Nanobody design against a bacterial DUF488 domain-containing protein

Target, a bacterial DUF488 domain-containing protein: MDKIPDHCIKFIITRFPPKWLDISKYPGTFIVKALSPSQTLLLEYKQNNDWDWYMEEFKKEMQGMSMMATLKQLEDALRVGKDICLICYEKDYTRCHRSILGQYFQNKGFQWREL

Starting nanobody, numbered sequentially rather than by an antibody scheme: QVQLVESGGGSVQAGGSLRLSCAASGSISSFPMVAWFRQAPGKGREGVAVIGDGIRYADAVKGRFTISQDNAKNTLYLQMNSLKPEDTAMYYCAAMNIDAEGPLDSLILIMAYWGQGTQVTVSS

The predicted pose of the binder on its target:
């Protein structure tokens, strides 16, 4: 059981979610791969295990047009009072690109909490 | 900031066809997801068809409705064939900047831009 509030719009930001996850059972839950590291970056990280390099490369990917458009729509939703939860299904949940996205939104003046 | 304007609604007898159009003020091809929704009198707004990573339809319209997009004309279409009285509703065009994978019925929660609607009435 996740401790995520029911009213929260839930975005799964894991590029390869677990096979057991059936999002059709969870209203308000979506997979948004545009907020995930590219497949290439993810696979390189899985081989080299270099967390600091991975975070810096993901920050570069965040400057891409697709992710910037997605981030802009999330900012607009937050400004009108929507609650959004980013959900990461990485094996080591303490090493997830979610923290970089959290910092982005905090720098824009939004409230951000790790659960 | 983006305006969506529907047209092509009207009255038609059961079995007939209509084609709805949605003109966008910005480039429609820039939206990763575009969709048609409808709302019948006294009911909630429901998803009809979406173009995203693929094309999906509500069960009630599969085989009868076709969603399509003409980027040269900057227009989203809904071709509606074999219309039934149950299809009577206000039809809305919608779009968003997020390419989200999720149930069609949930997409209403995250659509960013909406048109004003066009009425479709199907009489027996």
């Amino acid at each position: 059981m996740d401790k995520i509030p029911d009213h929260c719009i839930k975005f799964i930001i894991t590029r390869f979610p677990p096979k057991w996850l059936d999002i059709s059972k969870y209203p308000g839950t979506f997979i948004v791969k545009a907020l995930s590291p590219s497949q290439t970056l993810l696979l390189e990280y899985k081989q080299n295990n270099d967390w600091d390099w991975y975070m810096e490369e993901f920050k570069k990917e965040m400057q891409g047009m697709s992710m910037m458009a997605t981030l802009k729509q999330l900012e607009d939703a937050l400004r009108v009072g929507k609650d959004i939860c980013l959900i990461c299904y990485e094996k080591d949940y303490t090493r997830c690109h979610r923290s970089i996205l959290g910092q982005y939104f905090q720098n824009k003046g939004f409230q951000w909490r790790e659960l | 900031q983006v305006q969506l304007v529907e047209s092509g609604g009207g009255s038609v007898q059961a079995g007939g066809s209509l084609r709805l159009s949605c003109a966008a003020s910005g480039s429609i091809s820039s939206f990763p997801m575009v969709a048609w929704f409808r709302q019948a009198p006294g009911k909630g707004r429901e998803g009809v068809a979406v173009i995203g990573d693929g094309i999906r339809y509500a069960d009630a319209v599969k085989g009868r409705f076709t969603i399509s997009q003409d980027n040269a004309k900057n227009t989203l279409y809904l071709q509606m064939n074999s219309l039934k009285p149950e299809d009577t509703a206000m039809y809305y065009c919608a779009a968003m900047n997020i390419d989200a994978e999720g149930p069609l019925d949930s997409l209403i929660l995250i659509m960013a831009y909406w048109g004003q609607g066009t009425q479709v009435t199907v009489s027996s």

All structures and binding effects here are computational predictions, and none comes from an experiment.

The first step puts I98V and A100P into the binder's CDR3 loop, and the complex is predicted to be far weaker than with the parent sequence. Binder Ile98 normally lies against target Phe11, Val32, Thr70 and Gln73, and Ala100 against target Phe30. The variant has no reliable pose. Valine may reach less far and proline may distort the loop, but the effects cannot be separated.

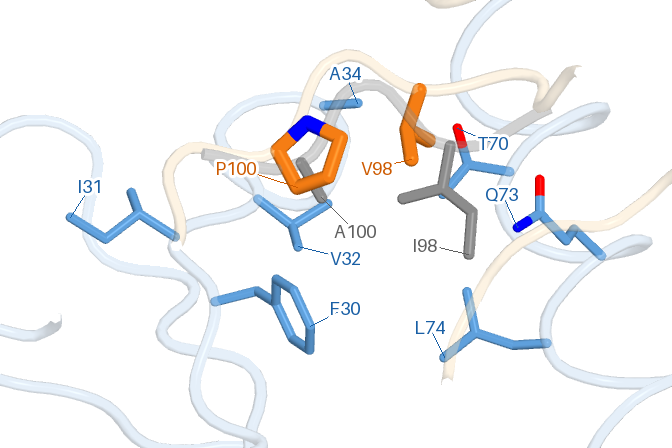
I98V and A100P near target Phe30, Val32 and Gln73, with old side chains gray, new ones orange and target residues blue. Dashes in these pictures mark polar contacts in a single prediction; the text counts only contacts that most of the models share.

With G102A, S106I and L109H, predicted binding deteriorates sharply. Binder Ser106 rests on target Phe30 in the parent, while Gly102 and Leu109 only graze the target. The variant cannot be placed with confidence, perhaps because the loop has little room for extra bulk at 102 or 106.

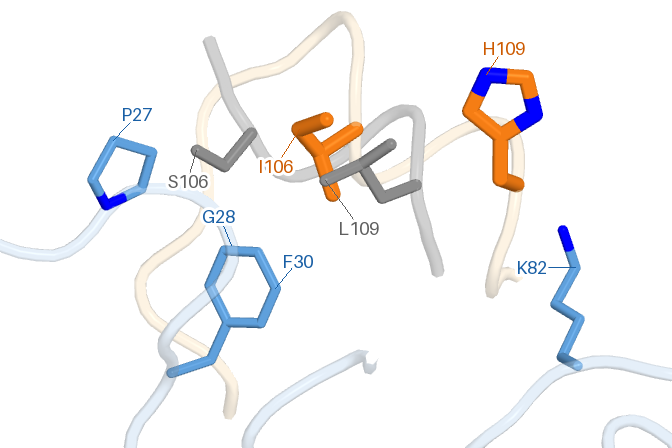
S106I and L109H near target Gly28, Phe30 and Lys82.

P103R with L109E is expected to make the binder superior to the parent. Binder Pro103 hardly reaches the target, whereas the long arginine lies along target Ser24, Tyr26 and Pro27. Glu109 gains a backbone hydrogen bond to target Lys82, and binder Ile98 loses target Phe11. The added contacts plausibly outweigh that loss, and both mutations are carried forward.

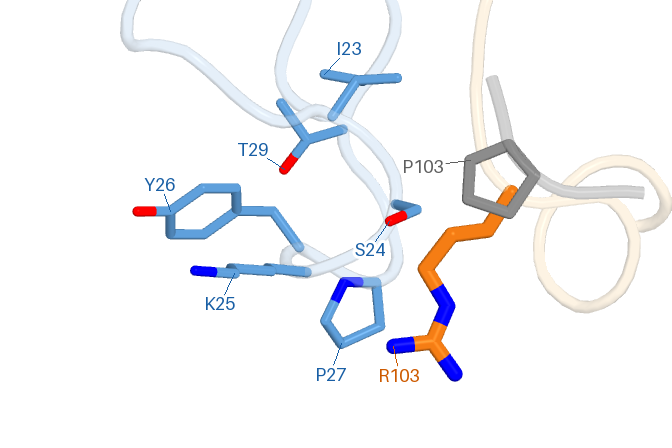
P103R beside target Ser24, Tyr26 and Pro27.

For N97D, G102K and A112I, the prediction is a large loss, with no dependable pose. In the parent, binder Asn97 and Ala112 sit against the target helix bearing Ala69 and Gln73. Two new charges and a bulkier residue at 112 could each disturb the fit.

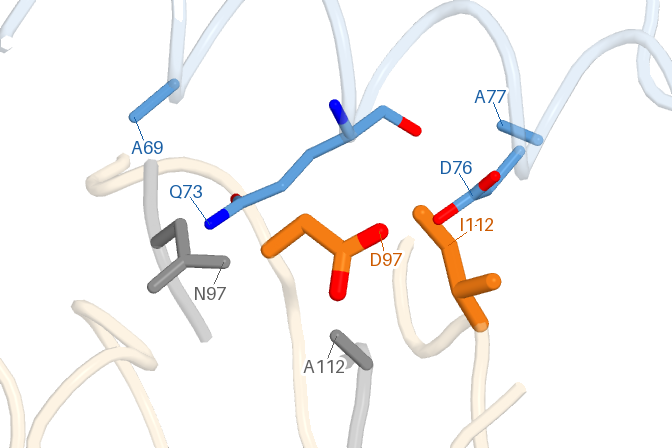
N97D and A112I near target Ala69 and Gln73.

After R103Y and S106M, the modelled hold on the target is much looser. Binder Arg103 had covered target Ser24, Tyr26 and Pro27, and Ser106 had hydrogen-bonded to the backbone of target Gly28. Methionine cannot replace that hydroxyl and tyrosine is stiffer than arginine, though no trustworthy pose shows which matters.

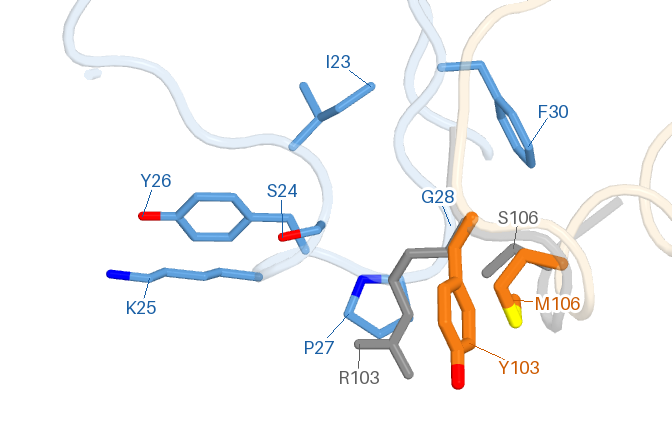
R103Y and S106M near target Ser24, Pro27, Gly28 and Phe30.

Given M96T, A100M and S106L, the binder is predicted to underperform the parent badly, and its placement is uncertain. Binder Met96 had little contact to lose, but Ala100 and Ser106 both touch target Phe30. Enlarging them together may crowd that ring.

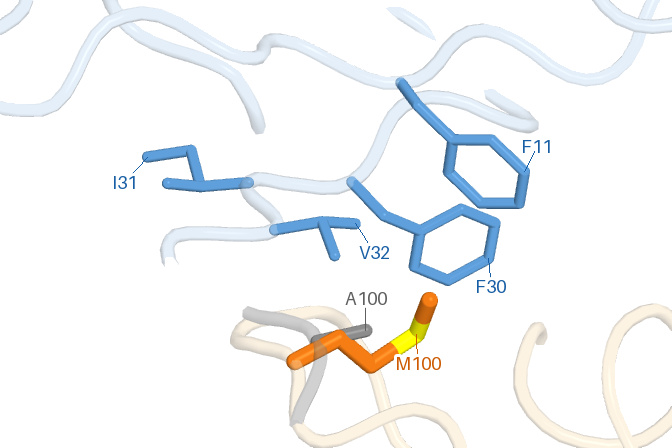
A100M near target Phe11, Phe30 and Val32.

The variant with E101Y, S106L and E109Q is computed to bind far less tightly than the parent, with no settled pose. Binder Glu101 normally makes a backbone-to-backbone hydrogen bond with Ile31 in a target strand. Tyrosine could keep such a bond in principle, so its bulk, the missing Ser106 hydroxyl or the change at 109 may be responsible.

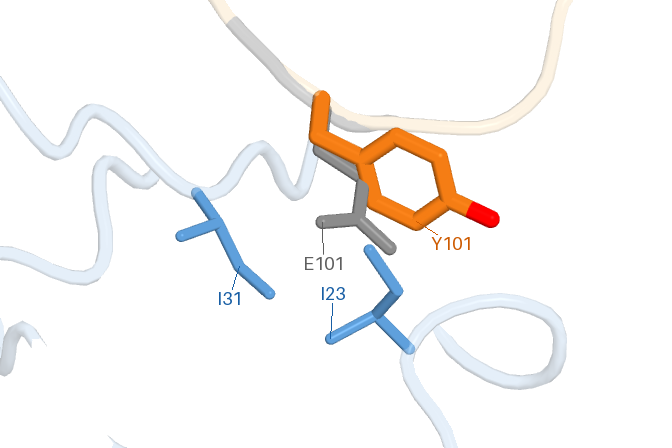
E101Y near target Ile23 and Ile31.

With N97D and I110F, modelled binding deteriorates greatly and no clear pose emerges. Binder Ile110 fits against a hydrophobic patch of target Ile9, Phe11 and Phe30, where a rigid ring may be too large. Asp97 also appeared in an earlier large loss, so its charge is an equally possible cause.

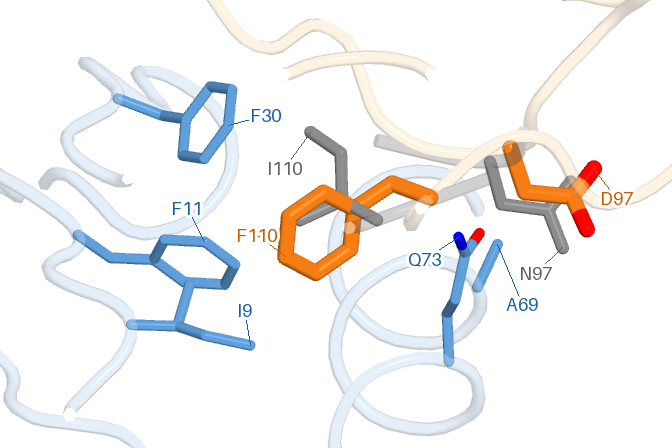
I110F and N97D near target Ile9, Phe11, Phe30 and Gln73.

L107Y alone is expected to make the binder superior to the parent. Leucine and tyrosine both lie on target Phe30, so the contacts show no new partner. The ring may offer a broader surface to the target's phenylalanine. Tyr107 joins the parent sequence.

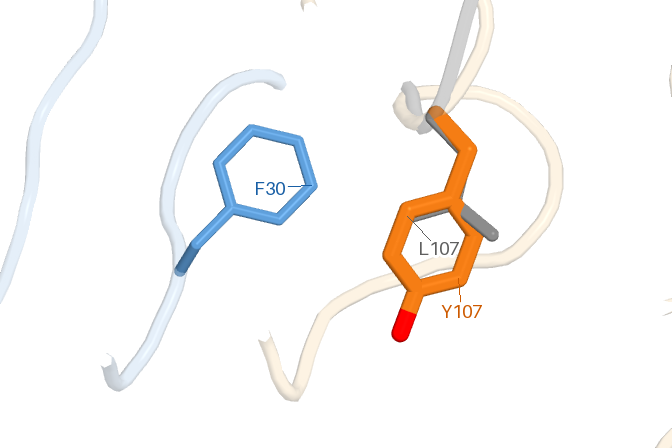
L107Y beside target Phe30.

The prediction for Y107S is a large loss. Serine scarcely reaches target Phe30, and contacts vanish elsewhere too: binder Asn97 with target Ala69, Ile110 with target Ile9, and Ala112 with target Gln73. A sizeable hydrophobic side chain at 107 thus seems to brace the wider interface.

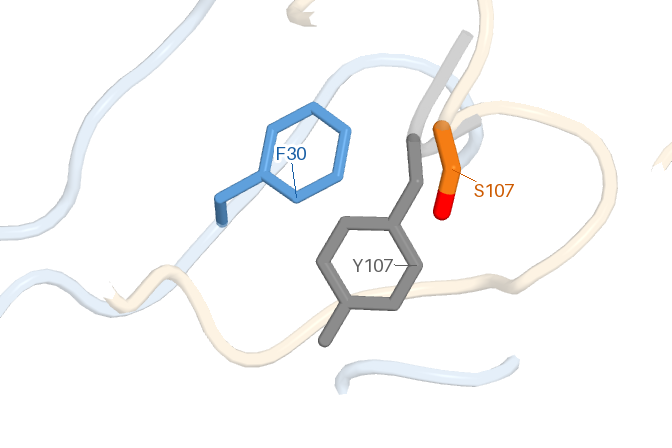
Y107S beside target Phe30.

With N97S, S106G and I110L, the modelled hold is neither firmer nor looser. Binder Ser97 and Leu110 keep their predecessors' contacts, including backbone hydrogen bonds to target Gln73. Gly106 gives up the bond to target Gly28 and most contact with Phe30, which suggests that smallness at 106 counts for more than the hydroxyl. The parent is unchanged.

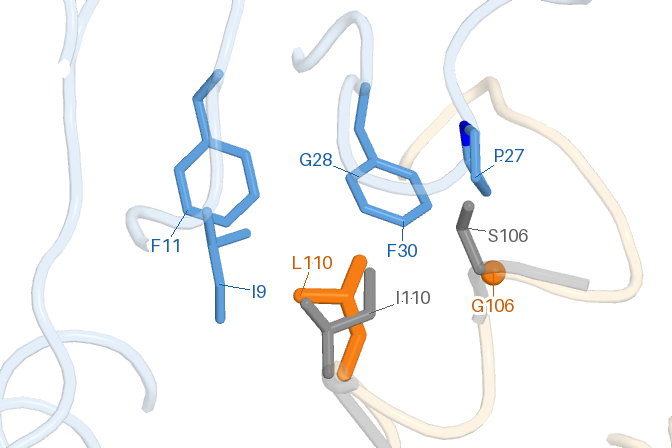
I110L and S106G near target Ile9, Phe11, Gly28 and Phe30.

Carrying E109L, the binder is predicted to perform like the parent. Leucine keeps the backbone hydrogen bond to target Lys82 and adds contact with target Ile9. The negative charge therefore appears dispensable, although Glu109 stays in the parent.

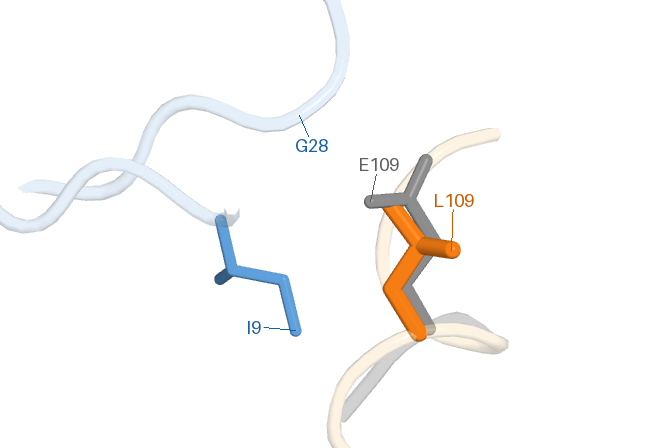
E109L near target Ile9 and Gly28.

The M96S and I98M variant is computed to bind about as tightly as the parent. Binder Ser96 hydrogen-bonds to target Gln73, which methionine only brushed. Met98 trades target Val32, Thr70 and a backbone bond to Gln73 for contact with Phe11 and Leu74. Binder Glu109 also loses target Lys82, and Ile110 loses target Ile9. Gains and losses may cancel, and neither mutation is kept.

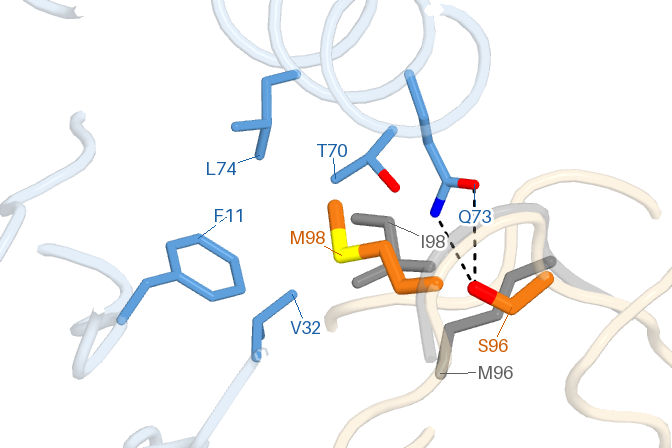
I98M and M96S near target Phe11, Val32, Gln73 and Leu74.

After N97W, R103W and S106H, predicted binding deteriorates steeply. Binder Trp97 reaches target Ala77 and Lys82 but drops Ala69 and the hydrogen bond to Gln73. Trp103 touches only target Ser24, without arginine's bond to its backbone, and His106 loses the bond to target Gly28. The rings find new surface, apparently at the expense of the polar fit.

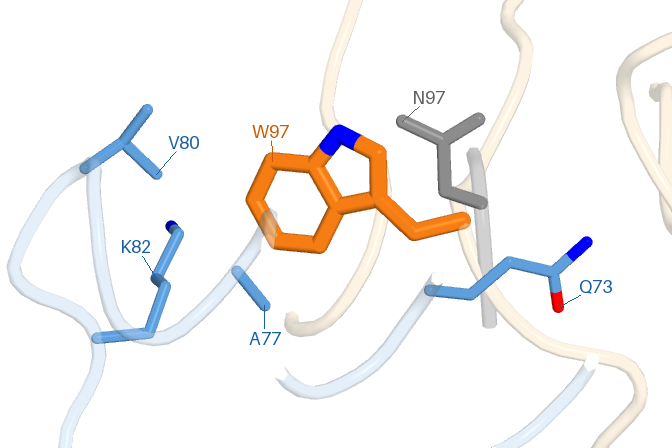
N97W near target Gln73, Ala77 and Lys82, with the old binder laid onto the new pose.

I98D, G102L and E109D are expected to leave the binder far inferior to the parent, with no credible pose. Aspartate puts a charge where binder Ile98 met target Val32 and Thr70, a largely nonpolar spot. That is likely costly, but the replacement of Gly102 could matter as much.

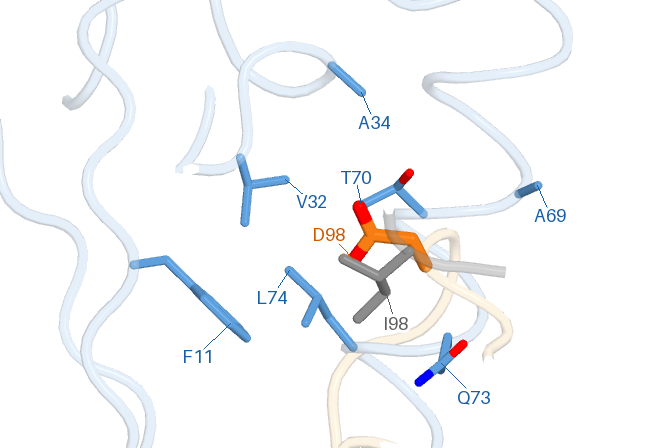
I98D near target Phe11, Val32 and Thr70, with the variant laid onto the earlier design's pose.

For M96S, Y107L and E109L, the prediction is a gain. Binder Ser96 hydrogen-bonds to target Gln73, Leu107 still covers target Phe30, and Leu109 exchanges the bond to target Lys82 for contact with Ile9. Binder Ile98 regains target Phe11 but leaves Thr70, and Ile110 leaves target Ile9. Since tyrosine beat leucine at 107 earlier and E109L alone was neutral, the benefit may depend on the combination. All three are carried forward.

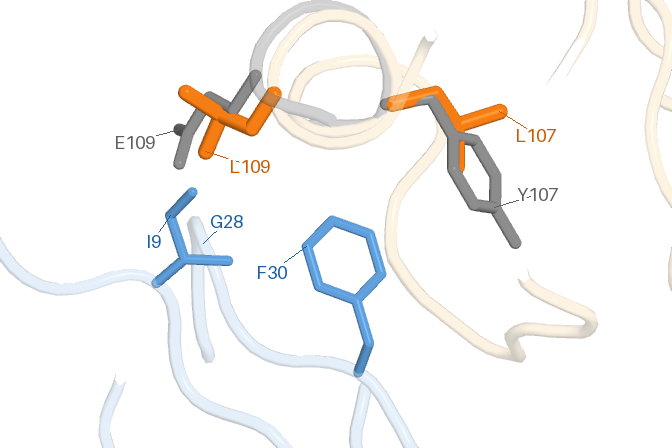
E109L and Y107L near target Ile9, Gly28 and Phe30.

With G102S, R103Y and S106A, the modelled hold is much looser. Binder Ser102 gains a hydrogen bond to the backbone of target Thr29, but Tyr103 makes no lasting contact. Ala106 cannot bond to target Gly28, and binder Ile98 loses target Phe11. The new bond seemingly cannot make up for these losses.

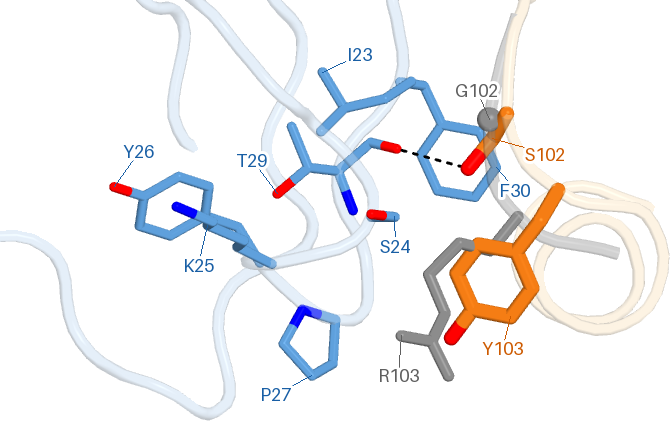
R103Y and G102S near target Ser24, Tyr26, Pro27 and Thr29.

With D99L, the binder is predicted to perform like the parent. Both side chains only skim target Ile31 and Val32, which probably explains the tolerance. Elsewhere, binder Glu101 gains a salt bridge with target Lys33, Ile98 swaps target Phe11 for Leu74, and Arg103 loses target Tyr26. The mutation is not kept.

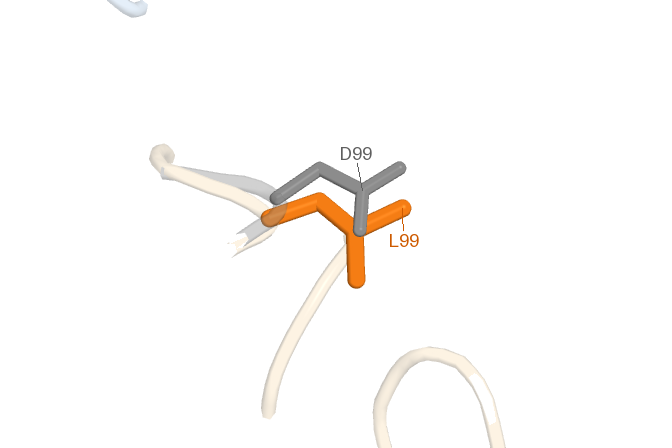
D99L, with no target residue close enough to be drawn.

The best design is the parent produced by M96S, Y107L and E109L. It differs from the start only by M96S and P103R, has a confidently modelled interface and is predicted to bind far better.

Final nanobody: QVQLVESGGGSVQAGGSLRLSCAASGSISSFPMVAWFRQAPGKGREGVAVIGDGIRYADAVKGRFTISQDNAKNTLYLQMNSLKPEDTAMYYCAASNIDAEGRLDSLILIMAYWGQGTQVTVSS

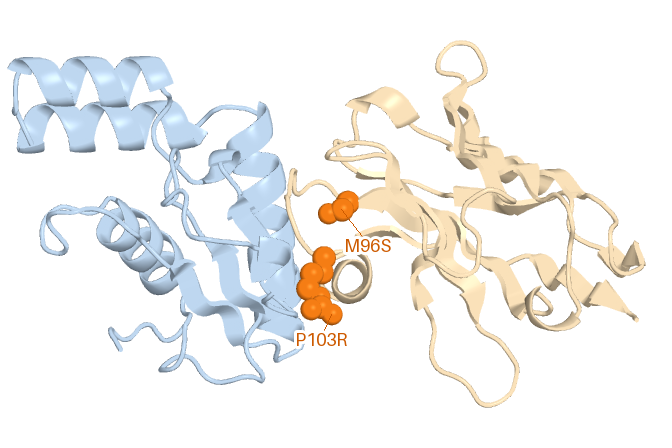
The final complex, target pale blue and binder pale orange, with side chains that differ from the start as orange spheres.

The predictions favor a CDR3 that covers the target's hydrophobic strand residues and hydrogen-bonds around them. Target Phe11, Phe30 and Val32 suit aliphatic residues at binder positions 98 and 110, with leucine or tyrosine at 107. Target Gln73 takes backbone bonds from binder residues 97, 98 and 110 and a further bond from Ser96. Binder Glu101 pairs with the backbone of target Ile31, and Arg103 reaches along target Ser24, Tyr26 and Pro27. Positions 99 and 109 tolerate either an acidic residue or leucine.

The predictions also favor keeping binder positions 100, 102 and 106 small. The clearest change to avoid is serine at 107. Replacing Gly102, enlarging 100 or 106, and placing rings at 103 or aspartate at 97 or 98 all accompany large predicted losses, though always alongside other mutations.